Scientist: The target is a carrier domain-containing protein: MNISQEVLRVVDEVLSLNGRSATFTRDTPLLGAIPELDSMAVVTLITTLEEQFGLVVDDDDIDGSTFATVGSLTDFVSSKLAT

The starting nanobody is: QVQLVESGGGLVQPGGSLRLSCAASGFTSSFLFMAWFRQAPGKEREGVSWLSTGNGIATYVDSVKDRFTISRHNANNTVYLQMNMLKPEDTAIYYCAAIKIVRPYGPLQPEYYWGQGTQVTVSS

Co-folded model of the target and the binder:
Amino acid sequence: MNISQEVLRVVDEVLSLNGRSATFTRDTPLLGAIPELDSMAVVTLITTLEEQFGLVVDDDDIDGSTFATVGSLTDFVSSKLAT
Amino acid sequence: QVQLVESGGGLVQPGGSLRLSCAASGFTSSFLFMAWFRQAPGKEREGVSWLSTGNGIATYVDSVKDRFTISRHNANNTVYLQMNMLKPEDTAIYYCAAIKIVRPYGPLQPEYYWGQGTQVTVSS
């Protein structure tokens, strides 16, 4: 499983980007840069990531920097998957 | 806990400018956005501008785009709203907000923290 590919697929699906995620890189900004990514979309995104990767995300895990870029979100998911 | 205190409101003529400030205490890295909302008489509170805390990107509703600027002084967690070319329809109580995601009883949900508001009146 390619974590970064799966994270981008989830982002594309949750935000209805219709494949626009194919142009994204690690440096692509997320929160604030994509109008559809409001506070409710963040909730949906985290919930979908929990389901797709079998993760549990606590209140204390959520940080403003987590959603800064594609890279920061991917690193967050990778970190949660490591033991 | 988090406290938000707005200042800088007042009476101004059309075309004028005001700068609102929001002093935040108890703020932590867990907040996703700092934001400004407004509520005109007889209307529901509406979002005006958001500042993403992680990357500093600002978002605006169309009606204020190119006239309003949200910014942040990192050292003291003060958020500003510079309002230029003010119009009578900008008359409202302006509220500062901070938004985070919480899980108090299972499902995730957004949680909003509000200031008391500051009045902006644009009138001849």

How does it sit, numbering each chain sequentially?

Colleague: CDR1 meets target Asp63, Gly64 and Val42, CDR2 grips the loop around target Leu31, and CDR3 covers the helix from target Ser39 to Glu50. All structures and binding effects here are computed, not measured.

Scientist: Take I101M with V102S. Binder Ile101 packs against target Val42, Val43 and Ile62; Val102 grazes target Asp59.

Colleague: The pair is predicted to be harmless but no gain, so the start remains the running best. Met101 trades target Ile62 for Ser39, probably an equivalent hydrophobic fit.

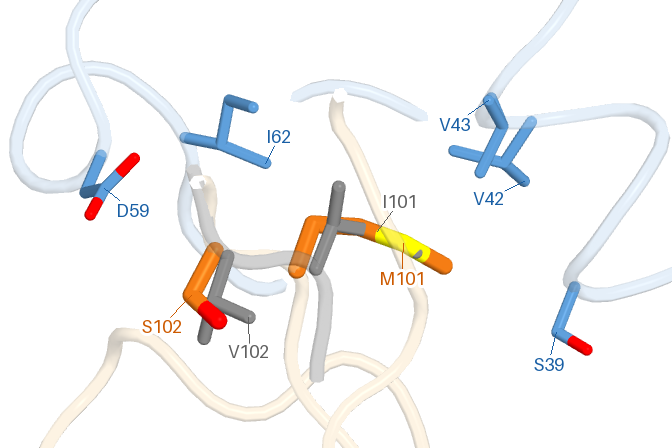
I101M and V102S near target Val42, Val43 and Asp59, with old side chains gray, new ones orange and target residues blue. Here and below, any dashes link polar atoms that lie close in one sampled model; the text follows the consensus of the predictions, so the two can differ.

Scientist: And S52Y with T59G? Binder Ser52 and Thr59 hydrogen-bond to the backbone of target Leu31 and Gly32, respectively.

Colleague: This mutant is predicted to impair binding severely. Tyr52 lies against both residues, but both bonds vanish, and packing apparently cannot replace them.

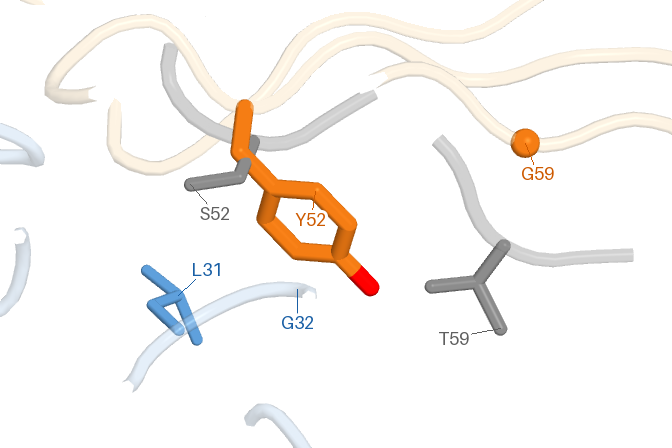
S52Y and T59G beside target Leu31 and Gly32.

Scientist: What about L108W with E111Y? Binder Leu108 rests on target Val43 and Ile46; Glu111 has no stable contact.

Colleague: They are predicted to improve binding, making this the running best. Trp108 also reaches target Val57, Asp59, Ile62 and Glu50, hydrogen-bonding to the last. Tyr111 makes no lasting contact, so the broad indole is the likelier, though unproven, cause.

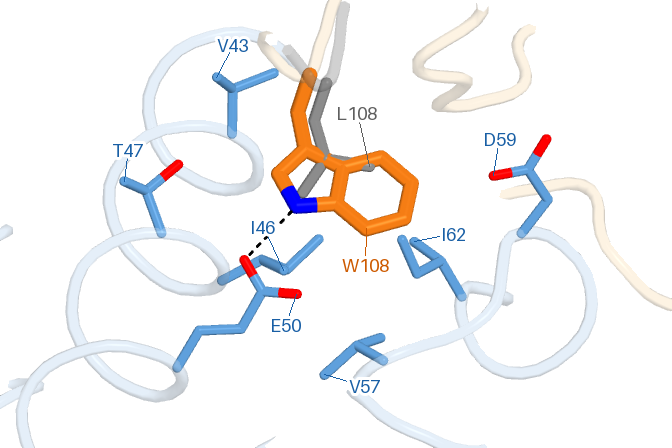
L108W among target Val43, Ile46, Glu50 and Ile62.

Scientist: On that background, L32T with T59V? Binder Leu32 touches target Leu31, Val42, Ile62 and Asp63; Thr59 now just brushes target Gly32.

Colleague: The combination is predicted to be very harmful. Val59 packs against Gly32, but Thr32 hardly reaches the target, probably leaving a hydrophobic patch underfilled.

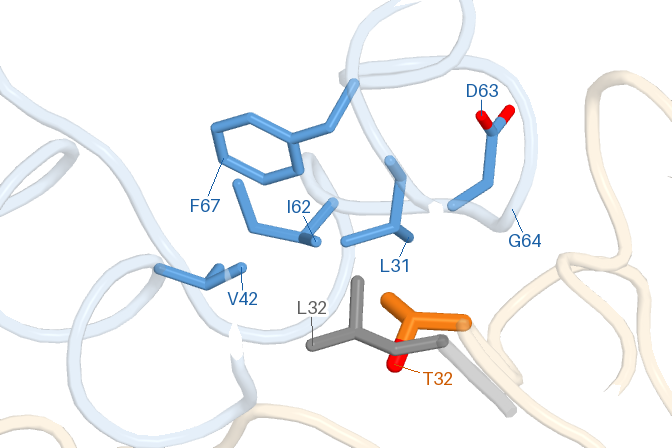
L32T near target Leu31, Val42 and Ile62.

Scientist: Suppose L32T comes with T53W instead? Binder Thr53 hydrogen-bonds to the backbone of target Gly64.

Colleague: That too is predicted to impair binding greatly. Trp53 leans on Gly64 without the bond, and Thr32 again loses its packing. The shared swap is suspect, though never tested alone.

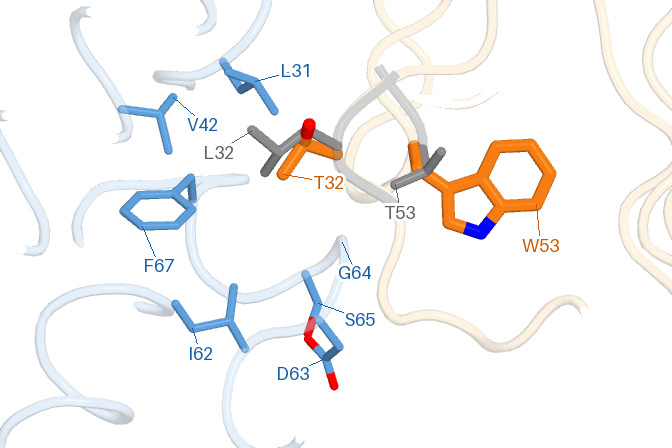
L32T and T53W near target Leu31 and Gly64.

Scientist: How about I101V with P110R? Binder Ile101 touches target Ser39, Val43 and Ile62; Pro110 covers target Ser39, Met40 and Val43.

Colleague: They are predicted to be harmless, leaving the running best unchanged. Val101 finds target Ile46 and keeps Ile62, while Arg110 hydrogen-bonds to Ser39, perhaps offsetting the contact lost with Val43.

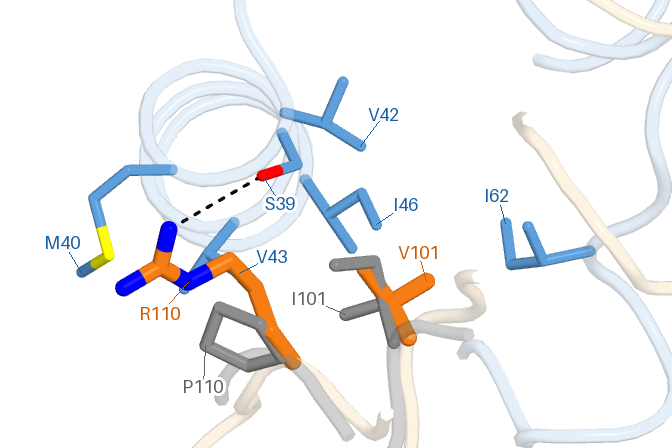
I101V and P110R by target Ser39, Met40 and Ile46.

Scientist: And S29K with W108D? Binder Ser29 skims target Asp63, while Trp108 spans the patch around target Ile46.

Colleague: Together they are predicted to be harmful. Lys29 packs against Asp63, but Asp108 gives up nearly all the tryptophan's contacts. A short acid probably suits this greasy, acid-rimmed surface poorly.

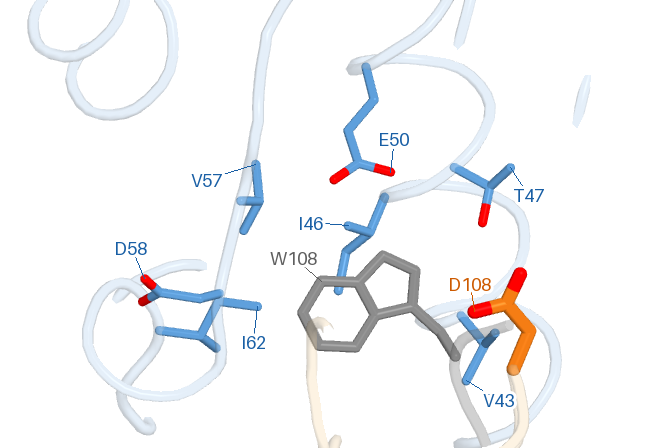
W108D near target Val43, Ile46 and Glu50.

Scientist: What of I57W with I99N? Binder Ile57 sits on target Pro29, Gly32 and Ala33; Ile99 grazes target Ser39.

Colleague: The mutant is predicted to be highly harmful. Both positions keep their partners, although binder Pro110 loses target Ser39 and Val43. The contacts don't explain so large a drop.

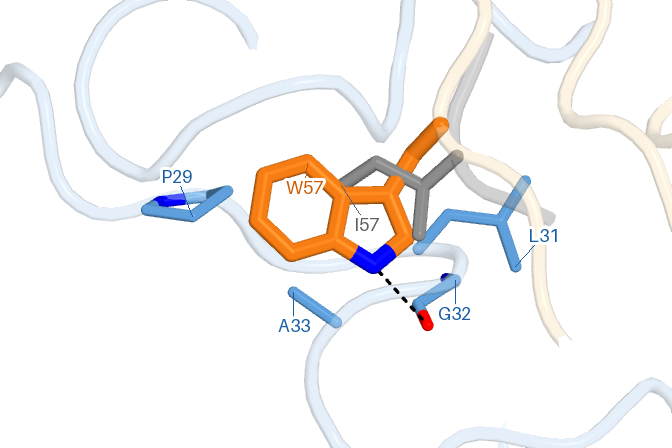
I57W against target Pro29, Gly32 and Ala33.

Scientist: Consider G54D with R103L. Binder Gly54 lightly touches target Gly64, Ser65 and Ala68; Arg103 salt-bridges target Glu50 and hydrogen-bonds to the backbone of target Val57.

Colleague: These are predicted to impair binding badly, and no reliable pose emerges. Leucine cannot form the salt bridge, and aspartate adds negative charge against an acidic target; either could matter.

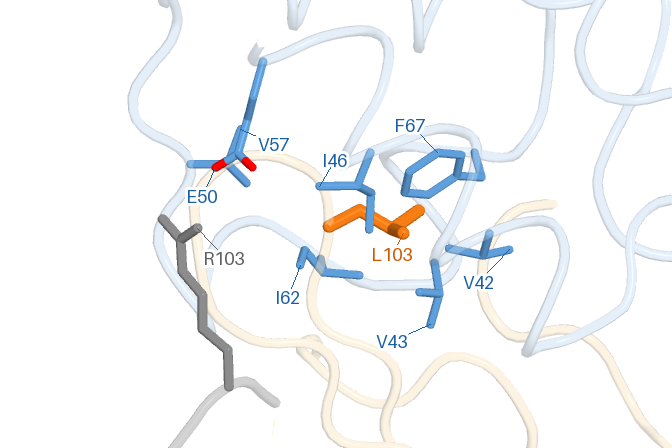
R103L, laid onto the earlier design's pose, near target Glu50 and Val57.

Scientist: What about G54R with N55M? Binder Asn55, beside Gly54, hydrogen-bonds to the backbone of target Leu31 and Ala68.

Colleague: They are predicted to be harmful. Arg54 packs against target Gly64 and Ser65, and Met55 against Ala68, but the asparagine's bonds go, as do the binder's bonds to Gly64. Bulk seems a poor substitute.

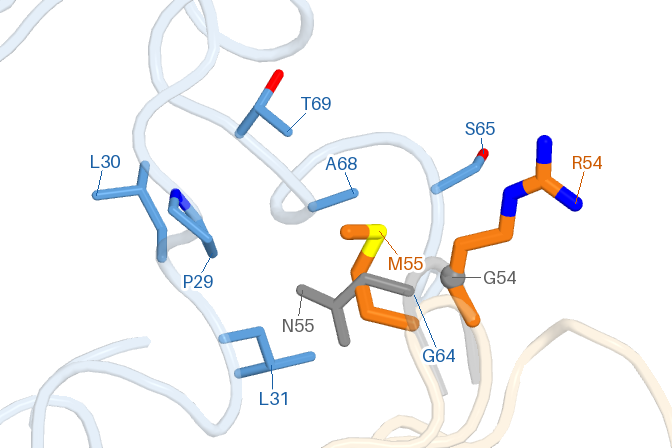
G54R and N55M near target Leu31, Gly64 and Ala68.

Scientist: And F31Y with F33W? Binder Phe31 shares a backbone hydrogen bond with target Gly64; Phe33 touches target Leu31.

Colleague: This pair is predicted to be helpful and becomes the running best. Trp33 adds target Asp38, Ser39 and Val42, while the Gly64 bond passes from position 31 to binder Ser29. The larger ring plausibly fills spare room, though the swaps aren't separated.

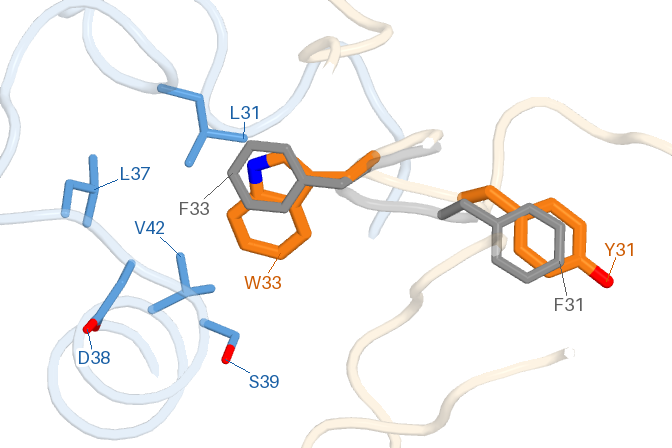
F31Y and F33W, with target Leu31, Asp38, Ser39 and Val42.

Scientist: From there, G54F with R103K? Binder Gly54 still skims the loop around target Ser65, and Arg103 pairs with target Glu50.

Colleague: The swaps are predicted to impair binding. Lys103 keeps the salt bridge. Phe54 packs onto the loop, but binder Asn55 loses its bond to target Ala68, suggesting crowding.

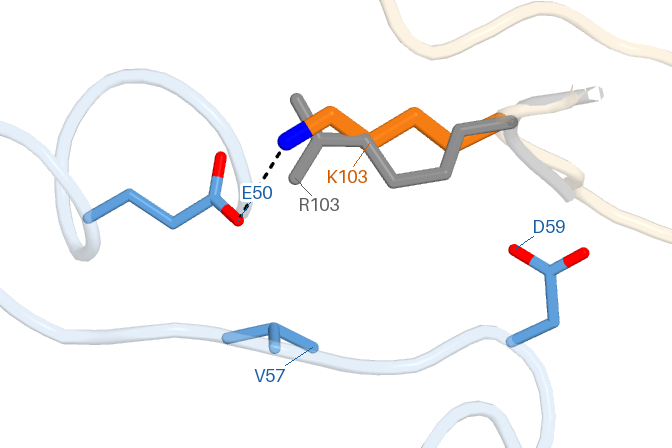
R103K near target Glu50, Val57 and Asp59.

Scientist: How about S52Q with I57K? Binder Ser52 bonds to the backbone of target Leu31; Ile57 covers target Pro29, Gly32 and Ala33.

Colleague: That is predicted to be severely harmful. Gln52 bonds to target Gly64 instead, and Lys57 loses Ala33. Longer side chains may fit this loop poorly.

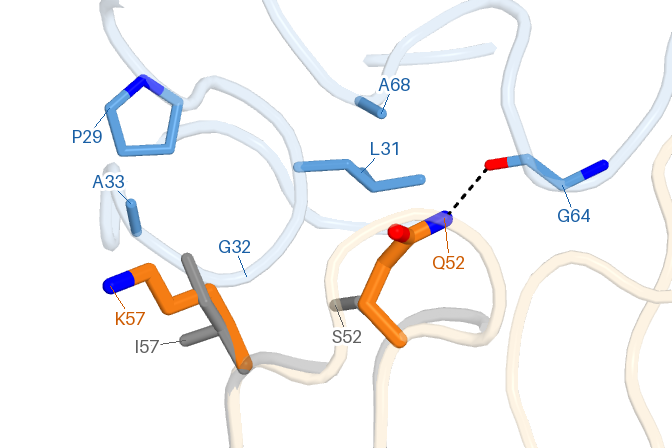
S52Q and I57K near target Leu31, Gly32 and Gly64.

Scientist: And R103K with P107R? Binder Arg103 holds target Glu50 and Asp59; Pro107 makes no lasting contact.

Colleague: This mutant is predicted to improve binding and takes over as the running best. Lys103 keeps both partners and adds a bond to the backbone of target Val57. Arg107 has no stable partner, though its charge may suit the acidic target. Neither earns sole credit.

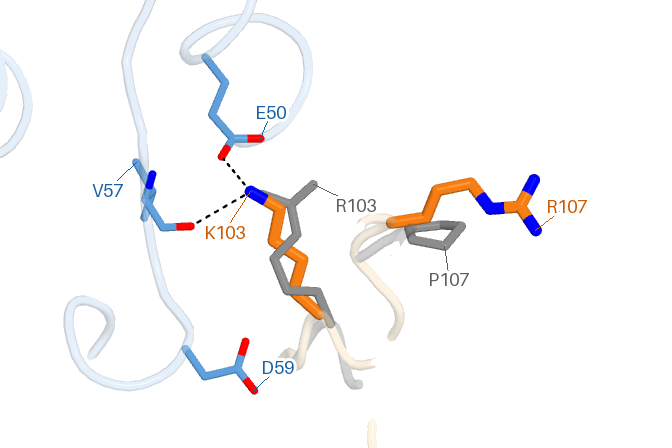
R103K and P107R, with target Glu50, Val57 and Asp59.

Scientist: Building on that, S29L with L32Y? Binder Ser29 bonds backbone to backbone with target Gly64; Leu32 now rests on target Phe67.

Colleague: They are predicted to impair binding drastically, leaving no trustworthy pose. Tyrosine may be too large where threonine seemed too small, but that is conjecture.

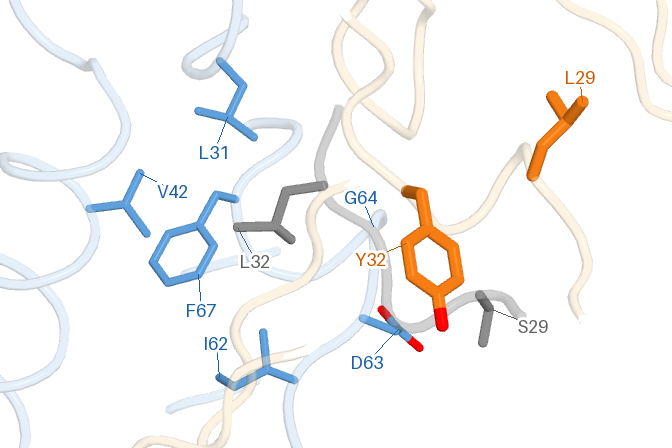
S29L and L32Y, laid onto the earlier design's pose, near target Gly64 and Phe67.

Scientist: What of S52E with I57H? Binder Ser52 retains its bond to target Leu31; Ile57 touches target Pro29 and Gly32.

Colleague: The pair is predicted to be very harmful. His57 bonds to the Gly32 backbone but leaves Pro29, Glu52 lacks the Leu31 bond, and binder Asn55 lets go of target Ala68. Every replacement for Ser52 has lost that Leu31 bond, suggesting a small donor fits best.

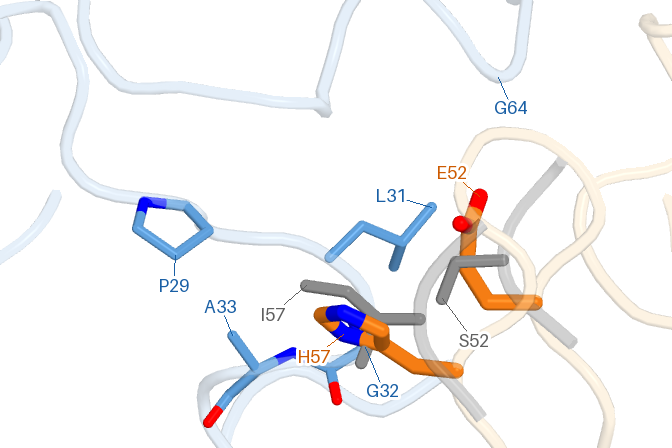
S52E and I57H by target Pro29, Leu31 and Gly32.

Scientist: And S29Y with Y112L? Binder Ser29 has its backbone bond to target Gly64; Tyr112 hydrogen-bonds to target Ser39.

Colleague: These are predicted to be harmless, and the running best stands. Tyr29 keeps the bond, which needs no particular side chain. Leu112 loses contact, so the Ser39 bond looks dispensable.

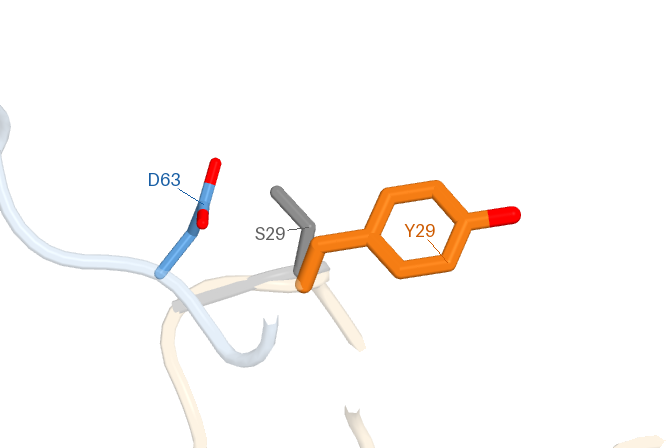
S29Y beside target Asp63.

Scientist: What about I101M with Q109I? Binder Ile101 contacts target Val42, Val43 and Ile62; Gln109 brushes Val43.

Colleague: The mutant is predicted to be neutral and isn't carried forward. Met101 settles on target Ser39, Val42 and Ile46, while Ile109 stays peripheral. Position 101 again seems to accept different aliphatic shapes.

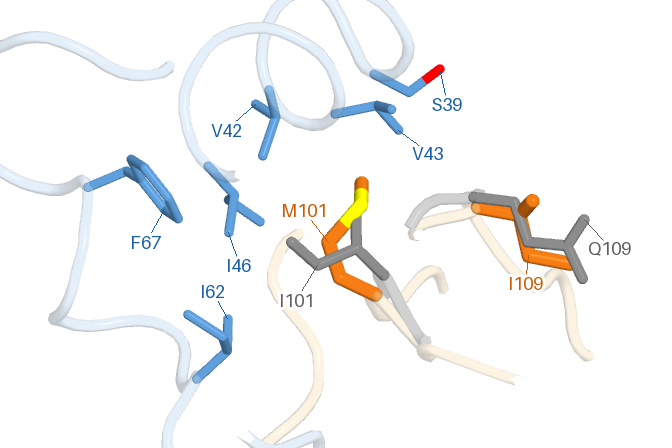
I101M and Q109I near target Val42, Val43 and Ile46.

Scientist: And G54Y with Y112R? Binder Gly54 grazes target Gly64, Ser65 and Ala68; Tyr112 bonds to target Ser39.

Colleague: They are predicted to impair binding sharply. Arg112 hardly touches Ser39. Tyr54 packs onto the loop, but binder Asn55 and Ile57 lose packing on target Ala68 and Pro29. Since losing the Ser39 bond was tolerated before, crowding at 54 is the likelier cause.

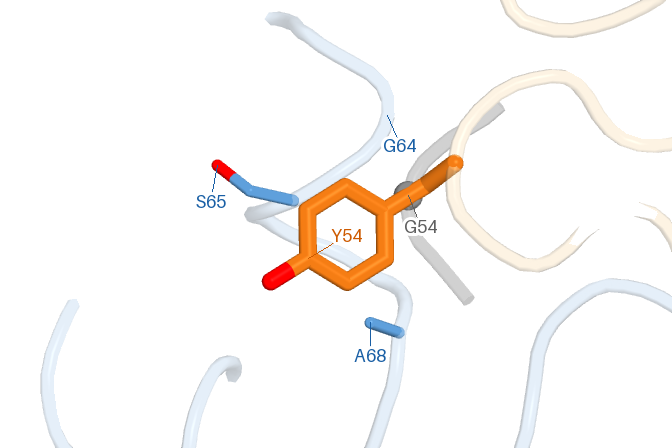
G54Y against target Gly64, Ser65 and Ala68.

Scientist: Which design is best overall?

Colleague: The one carrying F31Y, F33W, R103K, P107R, L108W and E111Y, predicted to bind far better than the start, with a confidently modelled interface: QVQLVESGGGLVQPGGSLRLSCAASGFTSSYLWMAWFRQAPGKEREGVSWLSTGNGIATYVDSVKDRFTISRHNANNTVYLQMNMLKPEDTAIYYCAAIKIVKPYGRWQPYYYWGQGTQVTVSS

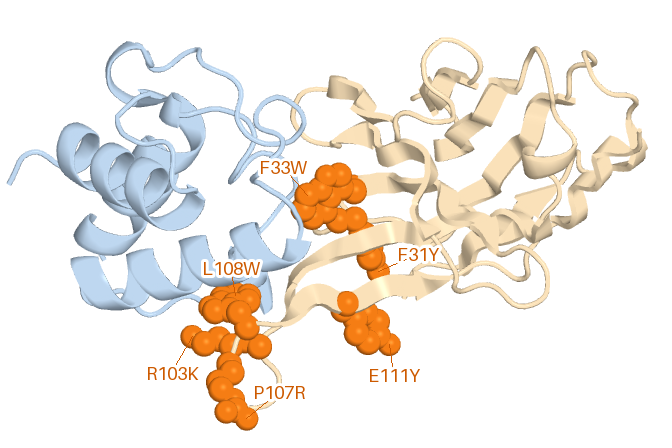
The final complex, target pale blue and binder pale orange, with side chains differing from the start as orange spheres.

Scientist: So what does this target want?

Colleague: The predictions favor broad aromatic rings at two binder positions: Trp33 over target Leu31 and Val42, and Trp108 across target Val43, Ile46 and Ile62. They favor a positive side chain at 103 for target Glu50, leucine at 32, and an aliphatic residue at 101. In CDR2, they favor Ser52 and Asn55 bonding to the target backbone, with glycine at 54 and isoleucine at 57. Binder positions 29, 110 and 112 look more forgiving.

Since swaps came in pairs, individual roles remain inferences. Still, the predictions argue against enlarging CDR2 side chains, resizing Leu32, removing the charge at 103 or putting an acid at 108.